Target, the ATP-binding tunicamycin resistance protein from Bacillales: MIIWINGTFGAGKTTTAYELQRRLSHSFVYDPERFGYVLMKNIPKEIAIEDFQNYPLWREANYACLKKVAMEYEGIIIVPMTLTNELFFQEIIGNLRTDGIIVHHLTLTASKSTIQKRLNKRFEGKNSWAYQQIEGRLNSLSKDVFREHLETDSMSVEEVVENIAKLFDVELLPDHRTKFRKRIDRLTVQLKEIGLVKQIKN

Starting design, a 75-residue minibinder: SKTFEDFSPDEQAMLQDHVGAVFATLYLQYLAARREAREAAGGLSPETSRRLFRRYLRRSALATRMIYASIFEAD

Folding the sequences together gives this model.
Amino acid sequence: MIIWINGTFGAGKTTTAYELQRRLSHSFVYDPERFGYVLMKNIPKEIAIEDFQNYPLWREANYACLKKVAMEYEGIIIVPMTLTNELFFQEIIGNLRTDGIIVHHLTLTASKSTIQKRLNKRFEGKNSWAYQQIEGRLNSLSKDVFREHLETDSMSVEEVVENIAKLFDVELLPDHRTKFRKRIDRLTVQLKEIGLVKQIKN
Amino acid sequence: SKTFEDFSPDEQAMLQDHVGAVFATLYLQYLAARREAREAAGGLSPETSRRLFRRYLRRSALATRMIYASIFEAD
Repeated sequence: MIIWINGTFGAGKTTTAYELQRRLSHSFVYDPERFGYVLMKNIPKEIAIEDFQNYPLWREANYACLKKVAMEYEGIIIVPMTLTNELFFQEIIGNLRTDGIIVHHLTLTASKSTIQKRLNKRFEGKNSWAYQQIEGRLNSLSKDVFREHLETDSMSVEEVVENIAKLFDVELLPDHRTKFRKRIDRLTVQLKEIGLVKQIKN
Repeated sequence: SKTFEDFSPDEQAMLQDHVGAVFATLYLQYLAARREAREAAGGLSPETSRRLFRRYLRRSALATRMIYASIFEAD
């Protein structure tokens, strides 16, 4: 099965995905952005589209790759990725469901002020692209097609993971990490998200 | 705010390993950027050399601020 974690930048998608993975006996975090990086390296800047989701090839490659992994991999596939376009949602998630693949989708939601606080902690300025996109993406993601919606303003990451597991009837293993180890692991994920560190294995 | 000595020996070791890995990675990325620029242009101009080093310093400063905020200011 696939668990797709949607949400705006700053909603906690990537942190939630890795924290969920640590609580599952057999799982894999799939990163759709890797195909985007391939496109960015192989397309001259003067003809590049800024948002790689607008490339049909990006959507087609992720659909094909997720289909292969879902058909052959016996564990849970966790996909932290923002999808705000209904057509793109149908081209990937819709087509996977039509193929008979179980895709559990949720959107992490939070108030504008909560998202702003989270972006400020990453030193994203008010003029950053991510900061400027908050209201538009929250509004787009409120549509029924992007259900289930999980309001996270008052939740710890642990509570978000527990709620995801309850929502999709998934058994969680205990987390034996100390509070300090969790903080280090989450910092590593945050540093990776802003491009300061290449992927670090769990 | 905490100081390094406020952490247990095990926490100190984990922090030292993490900080070491982060800055080693940043430095290796800087060396790789220098190598790529030198190969692409048949040499490294003083302007490019200064730009790459300033980028390295800015990324290092950001990593330092994130580590500090997450570990020493997290109350």

The site centred on a target helix presenting a hydrophobic strip of Phe180, Ile184, Leu187, Leu191 and Ile194, bordered by the polar Arg183, Thr188 and Gln190. The loop after it supplied Leu196 and Val197, and a separate loop supplied Phe123. The binder laid two helices against this surface. Below, every residue numbered above 75 belongs to the target, and every swap was made in the binder.

All structures and effects on binding were computational predictions, not measurements. Each variant was built on and compared with the reference, meaning the best design up to that point.

## Variant 1: His18→Phe/Leu62→Arg

His18, on the binder's first helix, touched target Ile184 and hydrogen-bonded to Thr188. Leu62, on the second, lay against Phe123, Ile194 and Leu196. With both swaps applied, predicted binding was enhanced, and this variant became the reference.

Phe18 gave up the hydrogen bond but added Leu187 to its contacts. Arg62 kept Phe123 and Ile194, bonded to the Arg122 backbone and formed a salt bridge with Glu124. A nonpolar ring plausibly suited the strip, and a positive charge the acidic neighbour, but neither swap could be credited alone.

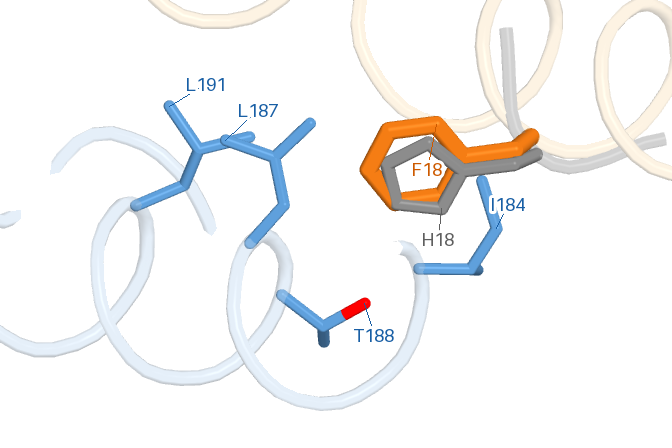
His18→Phe, with the old side chain in gray, the new one in orange, and target Ile184, Leu187, Thr188 and Leu191 in blue. In every panel, a dashed line is a polar contact in that particular model; the discussion ignores those that don't recur across predictions.

## Variant 2: Ile67→Leu

Ile67, on the second helix, rested against target Leu187. The computed call for Ile67→Leu was no real difference, so the reference stood. Leucine met the same residue, with a few contacts shifting elsewhere, which suggested that either aliphatic shape could fill this space.

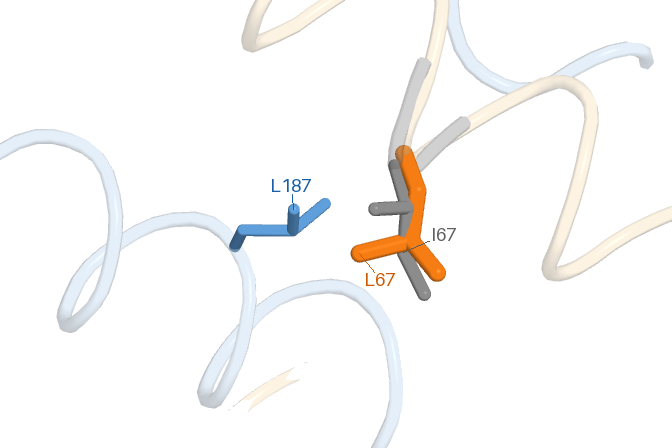
Ile67→Leu beside target Leu187.

## Variant 3: Met66→Glu

Met66, on the second helix, nestled among target Arg122, Phe123, Gln190, Leu191 and Ile194. Per the model, Met66→Glu probably impaired recognition of the target, and it was dropped.

Glutamate hydrogen-bonded to Gln190 but lost Arg122 and Phe123, while binder Arg62 lost both Phe123 and its salt bridge. One hydrogen bond probably could not repay the cost of placing a charge in such greasy surroundings.

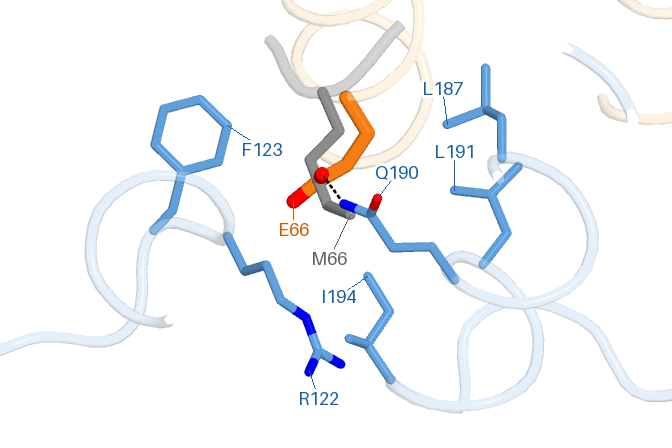
Met66→Glu among target Arg122, Phe123, Gln190, Leu191 and Ile194.

## Variant 4: Ser70→Leu

Ser70, late in the second helix, touched target Leu187. Should the binder carry Ser70→Leu, its affinity was predicted to fall sharply, so serine stayed.

Leucine kept Leu187 and also reached Arg183, so the contacts did not explain the loss. A purely nonpolar, branched side chain may have been a poor match for the polar border of the site.

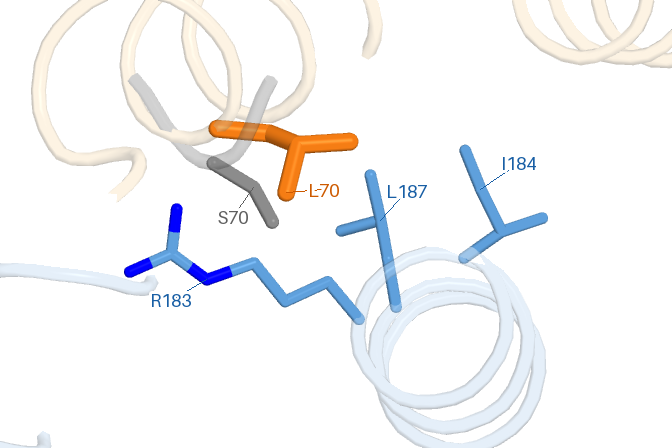
Ser70→Leu with target Arg183, Ile184 and Leu187.

## Variant 5: Asp17→Glu/Arg62→Leu

Asp17, on the first helix, had no lasting contact with the target, whereas Arg62 engaged Arg122, Phe123, Glu124 and Ile194. Relative to the reference, modelled binding for this pair persisted essentially unchanged, and neither swap was kept.

Glu17 likewise found no steady partner. Leu62 touched Phe123 and Leu196 without the arginine's polar bonds, and binder Met66 lost Arg122. Hydrophobic contact may have compensated here, though the paired swaps left the effect of each uncertain.

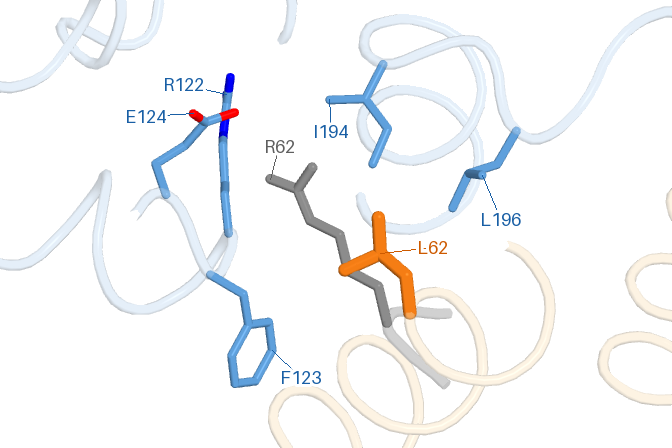
Arg62→Leu with target Arg122, Phe123, Glu124, Ile194 and Leu196.

## Variant 6: Glu11→Leu

Glu11, early in the first helix, leaned on target Phe180. With Glu11→Leu applied, predicted binding was greatly reduced, and the swap was discarded.

Leucine still met Phe180, leaving no explanation in the contacts. The negative charge may have mattered near target Arg181 and Arg183, or at the start of the binder's helix, where acidic residues are generally stabilizing.

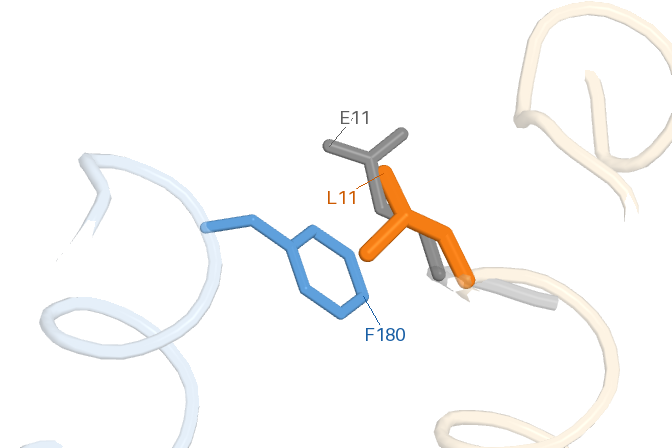
Glu11→Leu next to target Phe180.

## Variant 7: Leu26→Ile

Leu26, on the first helix, sat against target Leu196. For Leu26→Ile, the predicted call was about the same, and leucine was retained. Isoleucine only grazed Leu196, which implied that a snug fit at this spot contributed little in this design.

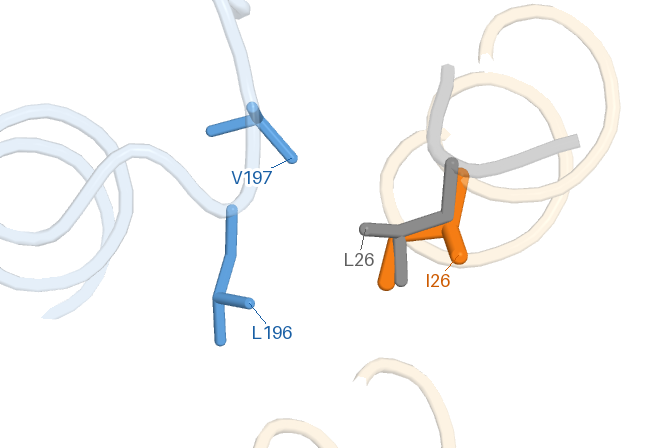
Leu26→Ile near target Leu196 and Val197.

## Variant 8: Ala63→Val/Met66→Ser

On the second helix, Ala63 lightly brushed target Leu191 and Leu196, while Met66 spanned the gap between the Phe123 loop and the target helix. Per the model, the pair probably impaired recognition severely, and the reference was kept.

The binder could not be placed reliably, so no new contacts could be read. Serine may have left a cavity, or valine may have crowded a tight spot; the two effects could not be separated.

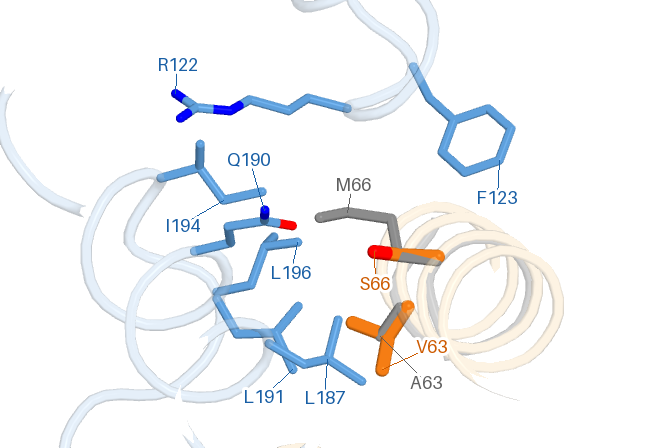
Ala63→Val/Met66→Ser with target Phe123, Leu187, Leu191, Ile194 and Leu196.

## Variant 9: Ile71→Gln

Ile71, near the end of the second helix, contacted target Phe180 and Leu187. Should the binder carry Ile71→Gln, its affinity was expected to hold steady, and the swap was not adopted.

Glutamine instead touched Ile184 and hydrogen-bonded to the Arg183 backbone, amid gains and losses elsewhere. This position could apparently trade hydrophobic contact for a polar bond at little cost.

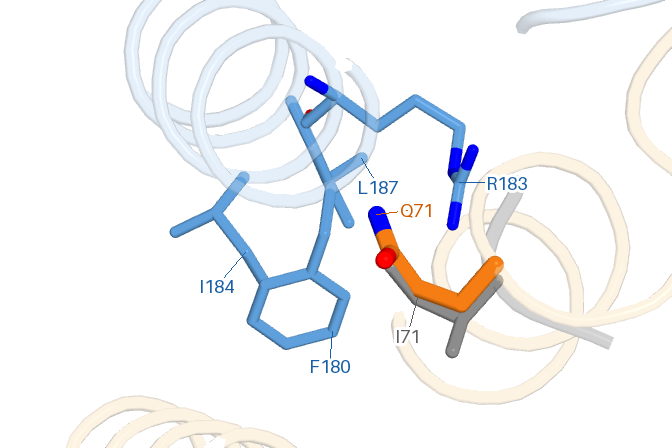
Ile71→Gln with target Phe180, Arg183, Ile184 and Leu187.

## Variant 10: Glu11→Ile

Glu11, the neighbour of target Phe180, was swapped this time for isoleucine. Relative to the reference, computed binding deteriorated, so glutamate remained.

Ile11 kept Phe180, but binder Phe7 lost its hold on that ring and Met66 lost Gln190. With both leucine and isoleucine disfavored, the likely lesson was that glutamate's charge or polarity mattered, even beside an aromatic residue.

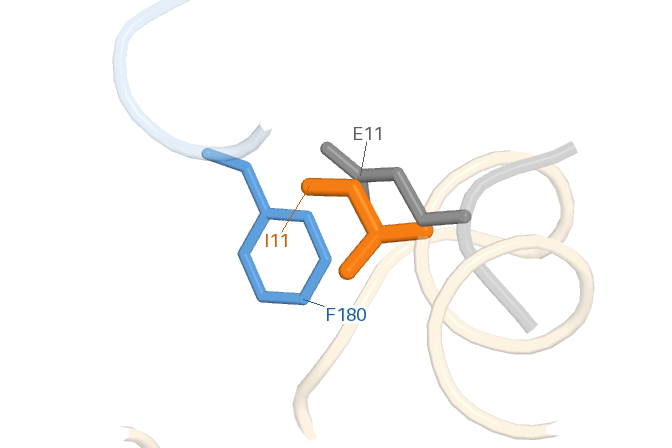
Glu11→Ile beside target Phe180.

## Variant 11: Arg65→Pro

Arg65, within the second helix, lay along target Phe123. With Arg65→Pro applied, modelled binding was heavily reduced, and the variant was set aside.

No dependable bound arrangement emerged. Proline lacks the backbone amide hydrogen that a helix needs, so it probably distorted the segment carrying binder Arg62 and Met66.

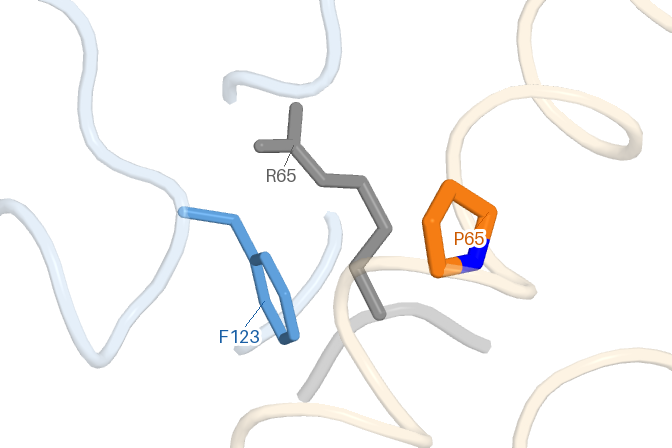
Arg65→Pro with target Phe123.

## Variant 12: Ala63→Asp

Ala63 made only glancing contact with target Leu191 and Leu196. The computed call for Ala63→Asp was far worse, and alanine stayed.

Aspartate pressed against Leu191. Binder Arg59 lost its bond to the Gly195 backbone and its contact with Leu196, and Met66 lost Gln190. A carboxylate facing leucines was probably costly to bury and unsettled its neighbours.

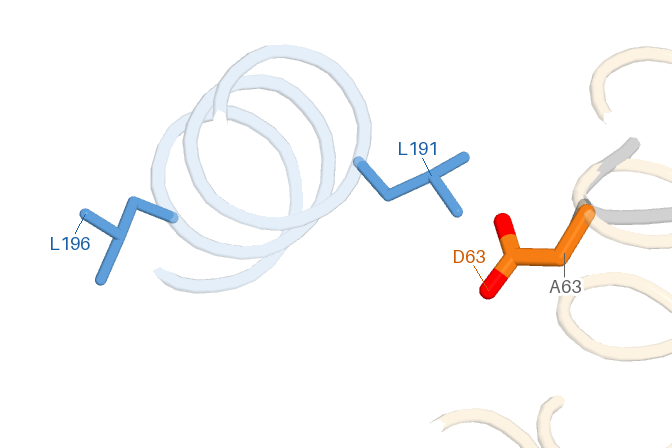
Ala63→Asp facing target Leu191 and Leu196.

## Variant 13: Ala74→Pro

Ala74, in the tail after the second helix, just skimmed target Arg183. Per the model, Ala74→Pro probably enhanced recognition of the target, and it entered the reference.

Proline itself made no stable contact. However, binder Ile71 reached Arg183, and the distant Thr25 and Gln29 bonded to the backbones of target Gln199 and Lys198, respectively. The benefit seemed indirect, perhaps from a stiffer tail that changed how the binder sat.

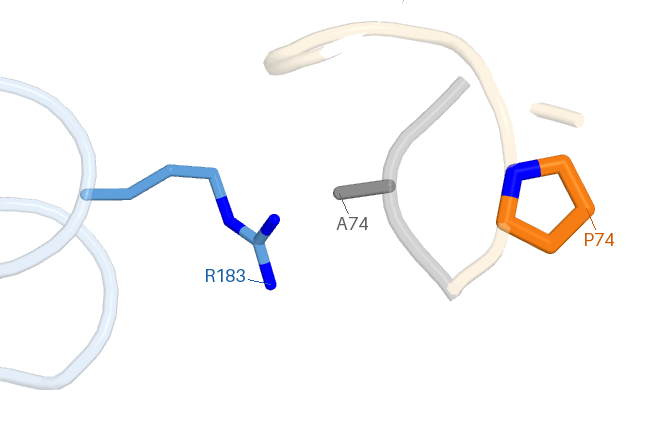
Ala74→Pro near target Arg183.

## Variant 14: Gln29→Tyr

Gln29, on the first helix, now hydrogen-bonded to the target backbone at Leu196 and Lys198. Should the binder carry Gln29→Tyr, its affinity was predicted to fall steeply, so glutamine was kept.

The modelled complex was too uncertain to yield contacts. A glutamine amide can both donate and accept hydrogen bonds, and a bulky, rigid phenol probably could not reproduce that geometry against the loop.

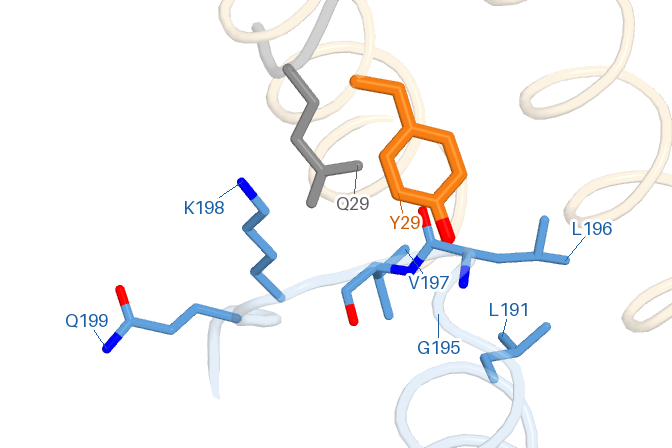
Gln29→Tyr overlaid on the reference pose, with target Leu191 and Gly195 through Gln199.

## Variant 15: Arg62→Leu

Arg62 bonded to the target's Arg122 backbone, paired with Glu124 and touched Phe123, Ile194 and Leu196. With Arg62→Leu made alone, predicted binding deteriorated relative to the reference, and arginine stayed.

Leucine kept the hydrophobic contacts but not the polar ones, and binder Thr25 and Gln29 lost their bonds to the target backbone. Arginine's charged tip therefore appeared useful here. The same swap had been neutral alongside Asp17→Glu and before Pro74, so its cost seemed to depend on the surrounding design.

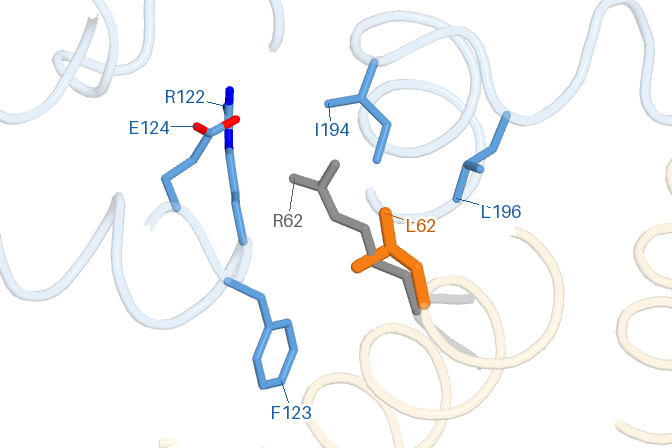
Arg62→Leu among target Arg122, Phe123, Glu124, Ile194 and Leu196.

## Variant 16: Ser70→His

Ser70 still touched only target Leu187. With Ser70→His applied, computed binding was enhanced, and the swap was carried forward.

Histidine kept Leu187, reached Lys121, hydrogen-bonded to Gln190 and made a backbone hydrogen bond with Arg183. Binder Met66 gained Leu187 as Ile67 lost it. Given leucine's result here, the position seemed to welcome extra bulk when the side chain could also satisfy polar neighbours.

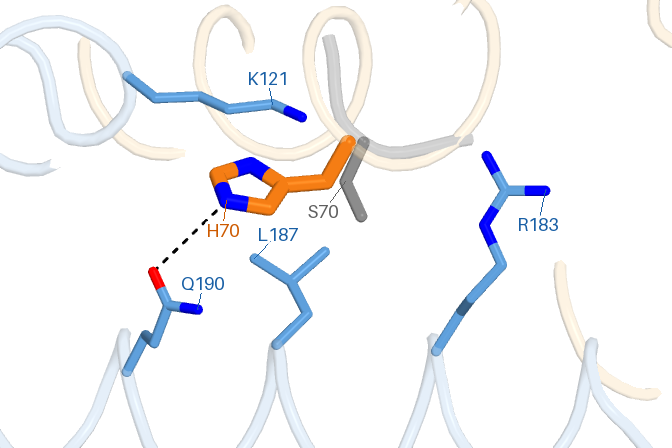
Ser70→His with target Lys121, Arg183, Leu187 and Gln190.

## Variant 17: Thr25→Ser

Thr25, on the first helix, touched target Val197 and bonded to the Gln199 backbone. The predicted call for Thr25→Ser was better, and this variant became the reference.

Serine bonded to the Lys198 backbone instead. Binder Phe18 gained Leu191, Val22 gained Val197, and Leu26 moved from Val197 to Leu196, while Gln29 and Arg59 lost backbone bonds to Lys198 and Leu196, respectively. Removing a methyl group while keeping the hydroxyl may have let the target loop settle more comfortably.

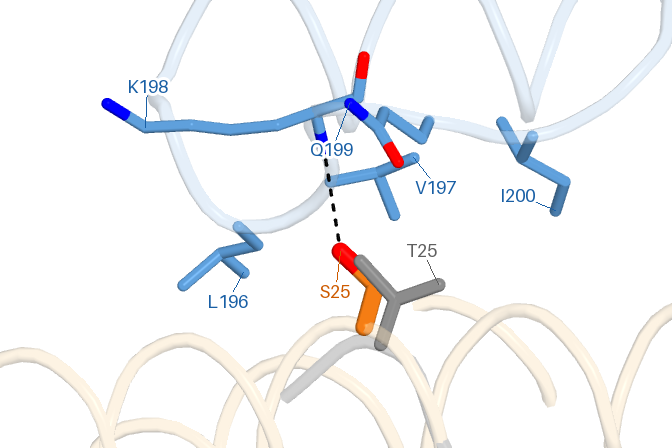
Thr25→Ser beside target Leu196 through Ile200.

## The resulting design

The best design was variant 17, carrying His18→Phe/Thr25→Ser/Leu62→Arg/Ser70→His/Ala74→Pro. It was predicted to bind far better than the start, with a confidently modelled interface.

Final sequence: SKTFEDFSPDEQAMLQDFVGAVFASLYLQYLAARREAREAAGGLSPETSRRLFRRYLRRSARATRMIYAHIFEPD

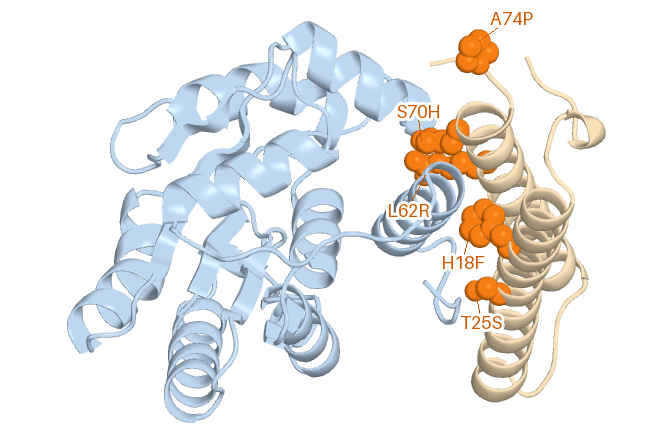
The whole final complex, with the target in pale blue, the binder in pale orange and side chains that differ from the start as orange spheres.

## What this target wants from a binder

The predictions favored a hydrophobic centre, with binder Phe18, Val22 and Met66 covering the target strip from Ile184 to Ile194, and Phe7, Met14 and Ile71 gathered around Phe180. At the edges they favored polar side chains on the binder: arginine at 62 for target Glu124 and the Arg122 backbone, histidine at 70 for Gln190, and Ser25, Gln29 and Arg59 for the backbone from Gly195 to Lys198. They also preferred glutamate at 11, alanine at 63 and proline in the tail at 74. Positions 26, 67 and 71 tolerated the swaps tried.

The predictions argued against acidic residues at binder positions 63 and 66, aliphatic replacements at 11 and 70, tyrosine at 29 and proline within the second helix. They also disfavored enlarging 63 while shrinking 66.